A phenylalanine on the N-terminal helix of the target, a tRNA-specific adenosine deaminase from Pseudomonadota, offered its ring to several side chains of a 94-residue minibinder. All structures and outcomes described here were computed, so each verdict reflects a predicted interface and not an experiment.

Target sequence: MGINDAFWMAQAYEFALKAKEQGEVPVGAVLVADDNVTLLGQGWNQVIQTNDPCAHAELIAIRAAATRLHNYRLLNTTLYVTLEPCSMCAGALIHARIARLVFATRDFKAGAAGSVYNLLQGYPLNHQVQIDEGIMQQPCATLLADFFKNRR

Starting binder: SKKYVNFFVFTIAALAPDLKEEAEEIGDRTRKKMEEYRKKFPNADEVYERLMEEMKRKLIKEILADKSLSEKERIKKLLELLKEFDKLVEKAFQ

Here is the predicted structure of the unmutated complex.
């Protein structure tokens, strides 16, 4: 993983900070075109403020991109997200036909991209997603840990 | 404090550990300047966000889109942009 992945994960991290400032679980996401330089969509966790249990960063980002492109199929795109997607978001990434997922830190309680299960690379799927992990792992993990520590 | 987060610093630290301390020093200097400016200028946060957006667009155009650059050249340019951002912040409030 090189500077393009680091830059886009840093953008996702900034959106995670926006979620934190709004009292939301600090998860941020960006969807990037196949040129690795065009931002197609962005999102951060908004479940509390919108009363929407599905308002996860990943879904907000892919919906924004789908609206911008006038297409629900987001072929050849890469999603950067600060936390490993849950099963809901993993399923949505398959439906969106994204090519690649990059996540910073694992979710050992709900992660569906390798921790609890892997819904993106299983047999028999009609679409498979390349998975990379770990860029900015420490800052993103610390952000989440600090958030939940302060709310206990 | 998490206010005035500087993504140039995170990106440099992830890719070039030998430049991490220099990048963090510059980022800390910018953050300290902004903490003082927000006391004097009601629009300080808006100005910071606009300048950061401008620098992100410059990074994309000059570094990410330029396939002729080596990774070492890209990292050096990234540090130059971080320094430029620090100067732009100071200039915006003079």
């Amino acid at each position: 993983m090189g500077i393009n992945d680091a830059f886009w994960m840093a953008q996702a991290y900034e959106f995670a900070l926006k979620a934190k400032e709004q009292g939301e679980v600090p998860v941020g996401a960006v969807l990037v075109a196949d040129d690795n330089v065009t931002l197609l969509g962005q999102g951060w966790n908004q479940v509390i403020q919108t009363n929407d249990p599905c308002a996860h960063a990943e879904l907000i980002a892919i919906r924004a991109a789908a609206t911008r492109l006038h297409n629900y199929r987001l072929l050849n795109t890469t999603l950067y997200v600060t936390l490993e997607p849950c099963s809901m978001c993993a399923g949505a990434l398959i439906h969106a036909r994204i090519a690649r997922l990059v996540f910073a830190t694992r979710d050992f309680k709900a992660g569906a991209a390798g921790s609890v299960y892997n819904l993106l690379q299983g047999y028999p799927l009609n679409h498979q997603v390349q998975i990379d992990e770990g860029i900015m792992q420490q800052p993103c993990a610390t952000l989440l840990a600090d958030f939940f520590k302060n709310r206990r | 404090s998490k206010k005035y987060v500087n993504f140039f610093v995170f990106t440099i630290a992830a890719l070039a550990p030998d430049l991490k301390e220099e990048a963090e020093e510059i980022g800390d200097r910018t953050r300290k300047k902004m903490e003082e400016y927000r006391k004097k200028f009601p629009n300080a946060d808006e100005v910071y966000e606009r300048l950061m957006e401008e620098m992100k667009r410059k990074l994309i155009k000059e570094i990410l889109a330029d396939k002729s650059l080596s990774e070492k050249e890209r990292i050096k340019k990234l540090l130059e942009l971080l320094k430029e951002f620090d100067k732009l912040v100071e200039k915006a409030f003079q």

That phenylalanine, target F7, lay against the binder's own F7 in helix 1 and its K56, L59, I60 and L64 in helix 3. To one side, binder L15, L64, R74 and L78 gathered around target I3. To the other, binder V5 and F10 met target Y13. Each variant was built on and compared with the template, the best design up to that point.

With K2E/L59E, predicted binding went down. Binder position 2, in the N-terminal loop, had no lasting contact as lysine or glutamate, while position 59 lost its hold on target F7. New contacts from binder K61 to target V37 and binder L64 to target N4 did not compensate. A carboxylate beside the ring was a plausible cause, although neither mutation was tested alone.

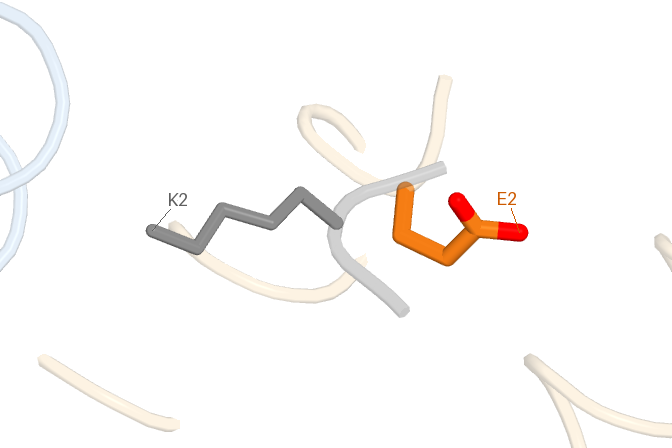
K2E, with the old binder laid onto the new pose, the old side chain gray and the new one orange; target residues, blue in close-ups, are here too distant to be drawn. Only one of the repeated predictions is pictured each time, with dashes for its possible hydrogen bonds; the discussion ignores those that don't recur across predictions.

Following L64H, the target was predicted to be bound far worse than by the template. The leucine had rested against target I3, N4 and F7, and with histidine the binder could not be placed reliably. A polar, rigid ring was apparently a poor substitute for an aliphatic side chain.

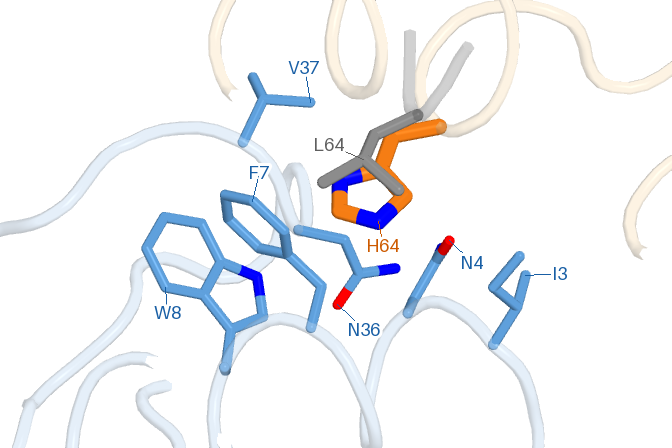
L64H among target I3, N4, F7 and W8.

According to the prediction, the L64S variant also bound far worse than the template. No dependable pose emerged, but serine is short and polar, and probably could not cover target I3 and F7 as leucine had.

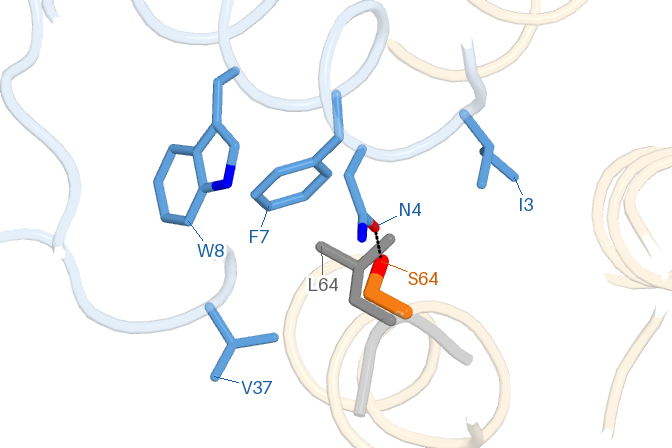
L64S with target I3, N4, F7, W8 and V37.

Modelled binding fell steeply with L64D, and the binder's placement was again uncertain. Burying an aspartate between target I3 and F7 would strip water from a charge with no obvious partner, a likely penalty on top of the lost packing.

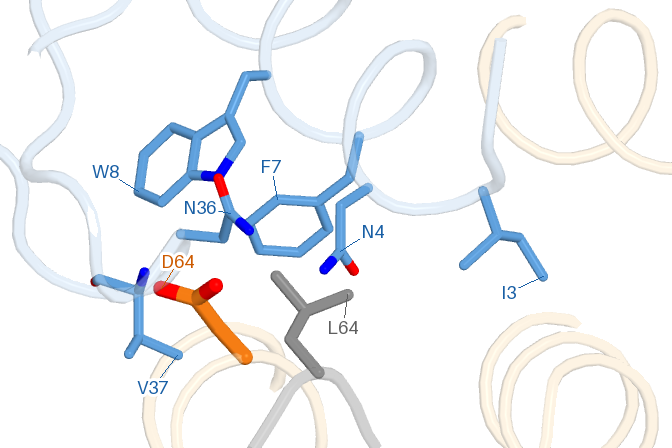
L64D near target I3, N4, F7 and N36.

After I60L, the target was expected to be held about as well as by the template. The isoleucine in helix 3 had touched target F7, and leucine kept that contact while also reaching target W8 and V37. The wider reach brought no clear benefit, so isoleucine stayed.

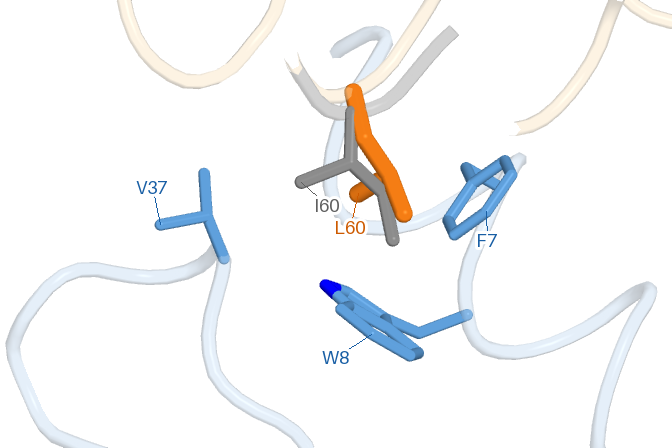
I60L beside target F7, W8 and V37.

The P17G/K20N variant was predicted to bind much as the template did. Both positions lay in binder helix 2 and had no persistent contact with the target before or after. Binder F7 newly met target Q11, and binder A14 met target A6, but the pair of mutations was not kept.

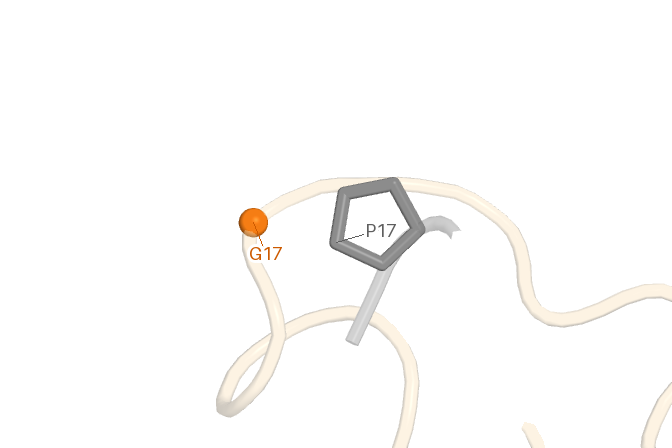
P17G, with the old binder laid onto the new pose and no target residue near enough to draw.

Computed binding dropped sharply with I60W. Isoleucine had sat against target F7, whereas tryptophan gave no trustworthy complex. Since leucine was tolerated here, the likeliest reading was that the space suited a medium aliphatic group but could not hold an indole.

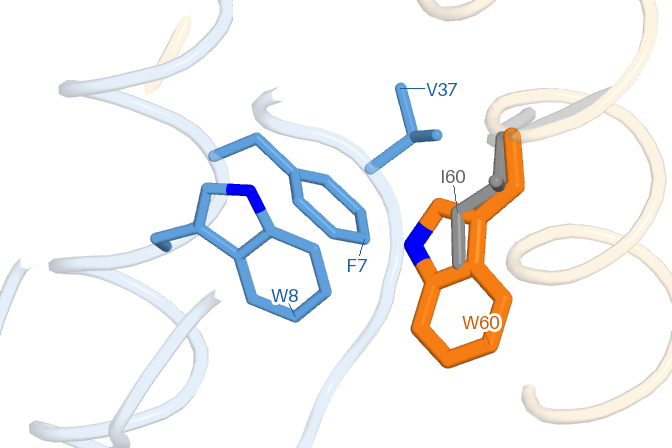
I60W with target F7, W8 and V37.

Following L64Y, the target was predicted to be held far more weakly than by the template. No convincing pose replaced the leucine's packing against target I3, N4 and F7. Tyrosine has ample nonpolar surface, so its bulk, flat shape or hydroxyl may have been the obstacle.

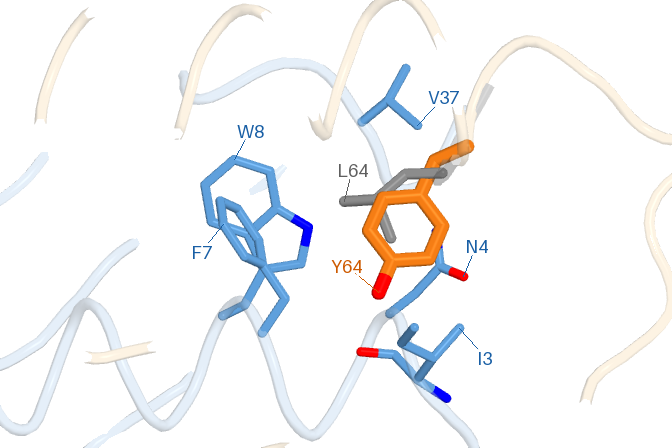
L64Y, laid onto the earlier design's pose, with target I3, N4, F7, W8 and V37.

In the prediction, the R74M variant bound about as well as the template. Arginine and methionine at this helix 4 position both leaned on target I3, suggesting that a long nonpolar stem sufficed and the charge was dispensable. Arginine was retained.

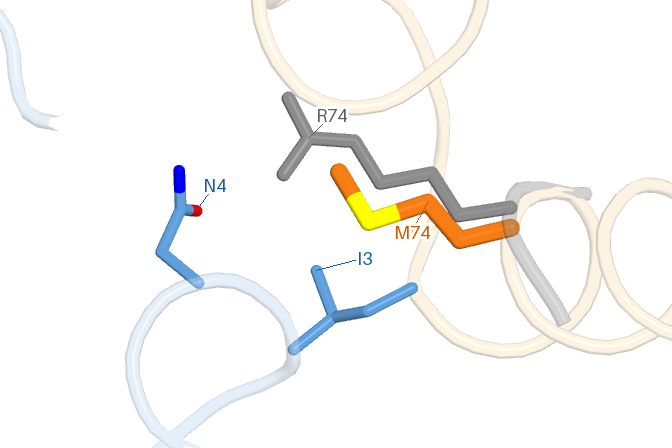
R74M next to target I3 and N4.

Predicted binding rose greatly with F10L, and this variant became the template. Leucine in helix 1 met the same target residues as phenylalanine had, Y13 and M136. Elsewhere, binder F7 gained contact with target Q11, while binder K56 left target F7. The smaller side chain may have let the helix settle more comfortably, but the contacts alone did not explain so large a gain.

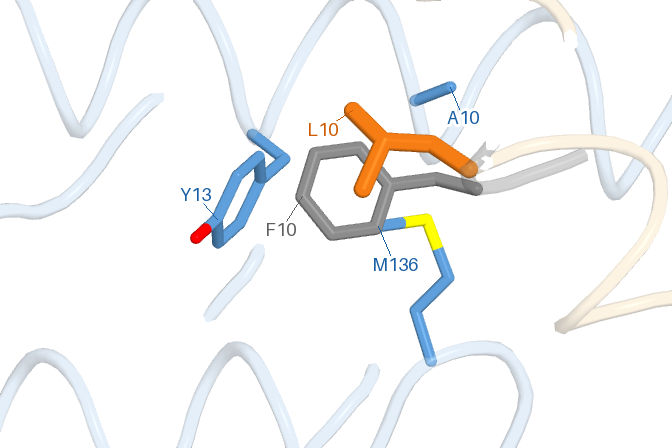
F10L with target A10, Y13 and M136.

After L59W, the target was expected to be bound worse than by the new template. Tryptophan preserved the leucine's contact with target F7 and extended to target I3. Touching more of the target was thus no guarantee of improvement, and the indole perhaps crowded the side chains already gathered there.

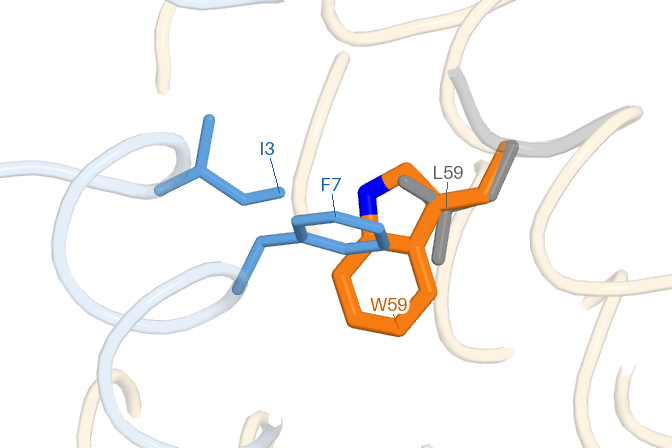
L59W beside target I3 and F7.

The L10K variant was computed to bind worse than the template. Lysine gave up the packing against target Y13 and M136. Binder F7 also parted from target Q11 and E14, and binder K56 lost its hydrogen bond to target Q11, although binder L64 gained a backbone hydrogen bond to target N4. The aromatic and sulfur-bearing patch presumably had too little to offer a charged side chain.

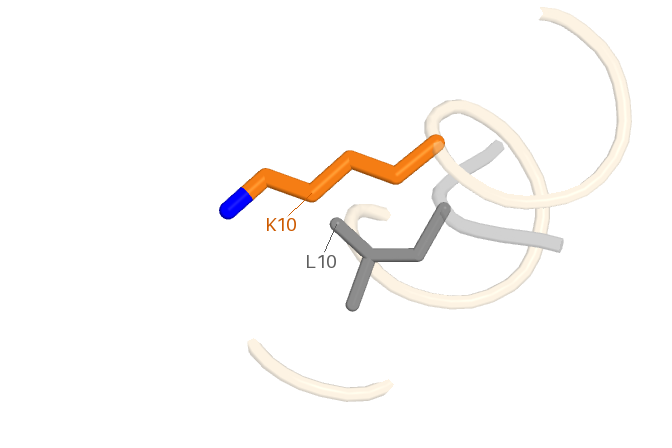
L10K, with the old binder laid onto the new pose and no target residue close enough to appear.

Modelled binding stayed about level with R74K. In this template, the arginine both touched target I3 and donated a hydrogen bond to target N4, and lysine kept only the first of these. As with methionine, the tip of the side chain seemed to matter little, and the template was unchanged.

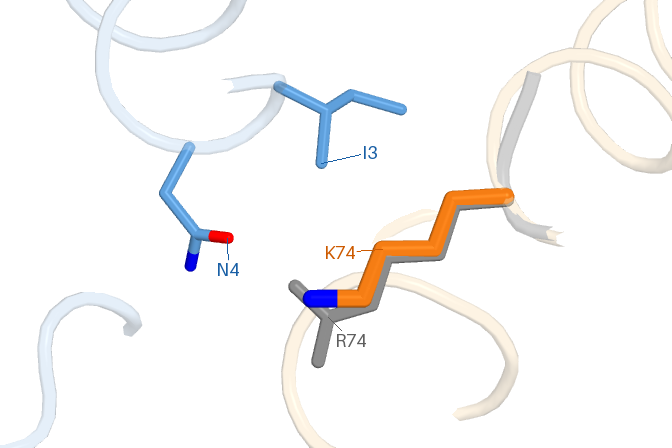
R74K with target I3 and N4.

Following L15N/E71H, the target was predicted to be bound far worse than by the template. Binder L15 in helix 1 had covered target G2 and I3, whereas asparagine lay against target I3 and A6. Binder E71 in helix 4 had hydrogen-bonded to the backbone of target I3, and histidine found no stable contact. Either the amide on a nonpolar surface or the lost hydrogen bond could have been responsible, or both.

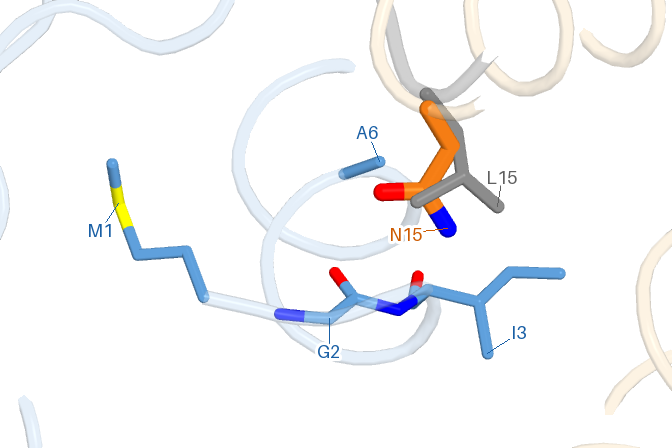
L15N near target M1, G2, I3 and A6.

According to the prediction, the L64N variant bound far worse than the template. Asparagine lost target I3 and only grazed target N4, F7, N36 and V37, while the hydrogen bond from binder R74 to target N4 disappeared. Because asparagine roughly resembles leucine in outline, the result pointed to a need for nonpolar character as well as fit.

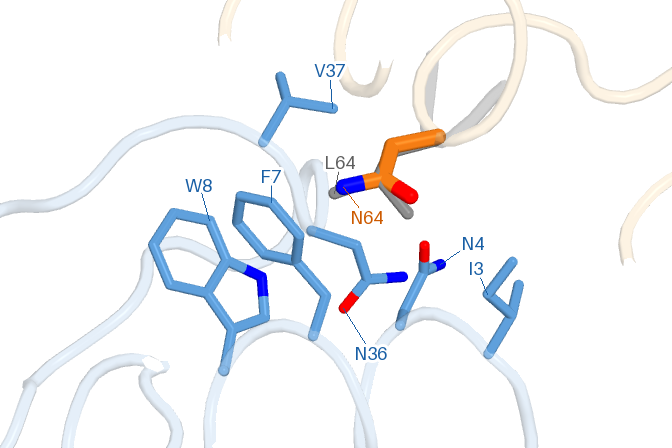
L64N among target I3, N4, F7, N36 and V37.

Computed binding went up with F7P, which was carried forward. The binder's phenylalanine had spread over target F7, A10, Q11 and E14, and proline touched only E14. However, binder L10 now reached target A10, and binder T11 reached target I3 and F7. Proline is often tolerated near the start of a helix, and removing the large ring may have let its neighbours in helix 1 draw closer.

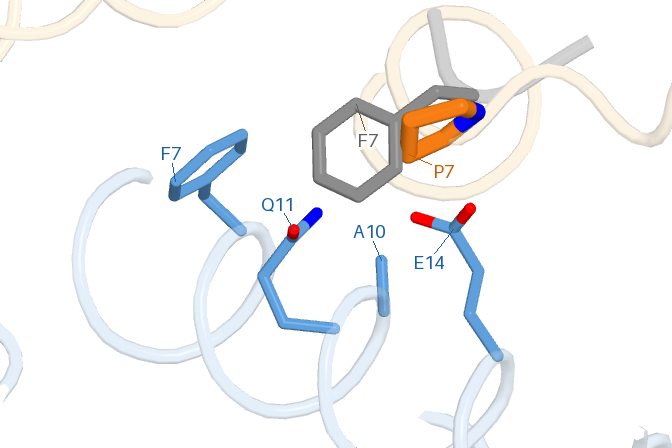
Binder F7P facing target F7, A10, Q11 and E14.

After K2Y/L59A, the target was expected to be bound better than by the template, and both mutations were kept. In the loop, lysine had by now come to touch target L17. Tyrosine met target L17, K20 and L143 and hydrogen-bonded to target D146, as suits a ring tipped with a hydroxyl. Alanine at position 59 merely brushed target F7. Binder L64 gained target W8, while it and binder T11 lost target I3. The tyrosine's contacts offered an attractive explanation, but the two mutations were never separated.

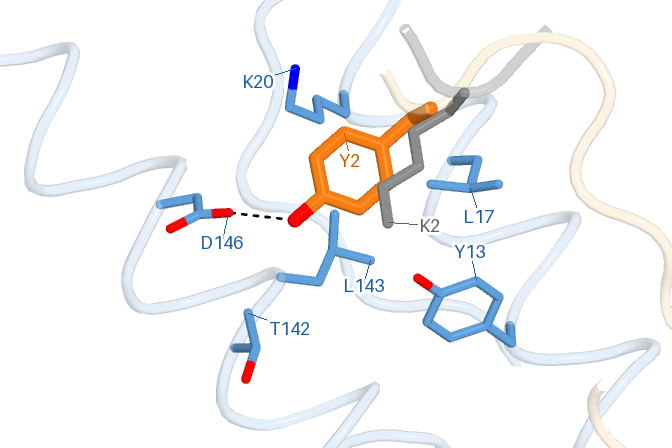
K2Y with target L17, K20, L143 and D146.

The P7V variant was predicted to bind about as well as the template, so proline stayed. Proline had rested on target A10 and E14, and valine rested on target F7 and E14. Binder V5 gained target Y13, while binder K56 lost its hydrogen bond to target Q11. Either compact side chain appeared to fit.

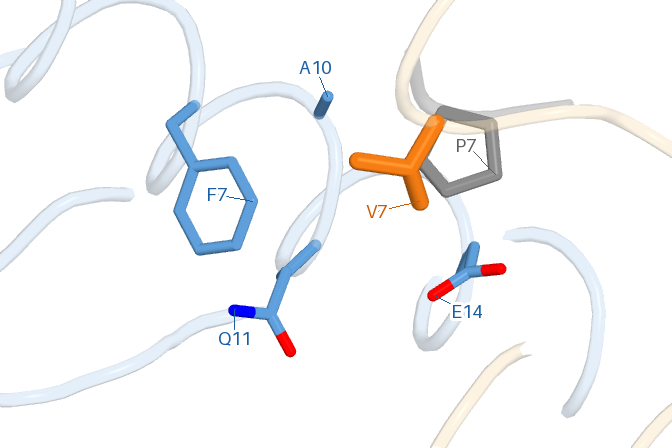
P7V facing target F7, A10, Q11 and E14.

The best design overall carried K2Y/F7P/F10L/L59A. It was predicted to bind far better than the starting binder, through a confidently modelled interface.

Final binder: SYKYVNPFVLTIAALAPDLKEEAEEIGDRTRKKMEEYRKKFPNADEVYERLMEEMKRKAIKEILADKSLSEKERIKKLLELLKEFDKLVEKAFQ

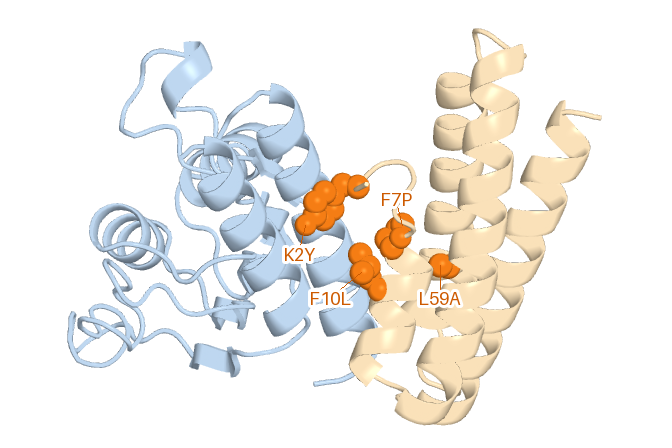
The whole final complex, with the target pale blue, the binder pale orange and the side chains that differ from the start as orange spheres.

Against this target, the predictions favored medium aliphatic side chains along its N-terminal helix. Binder position 64, beside target N4, F7 and W8, called for leucine over every alternative tried. Position 60 accepted isoleucine or leucine against target F7. Position 10 did best with leucine against target Y13 and M136, and position 7 with compact proline or valine. Position 74, on target I3, accepted arginine, lysine or methionine.

Other preferences rested on paired mutations: tyrosine at binder position 2 together with alanine at 59, and keeping L15 and E71 at the target's N terminus. Binder K56, which hydrogen-bonded to target Q11 and formed a salt bridge with target E14, was never varied, nor were the packing residues V5, T11 and L78. The predictions disfavored polar or aromatic residues at binder position 64, tryptophan at 59 or 60, and charge at 10 and possibly at 59.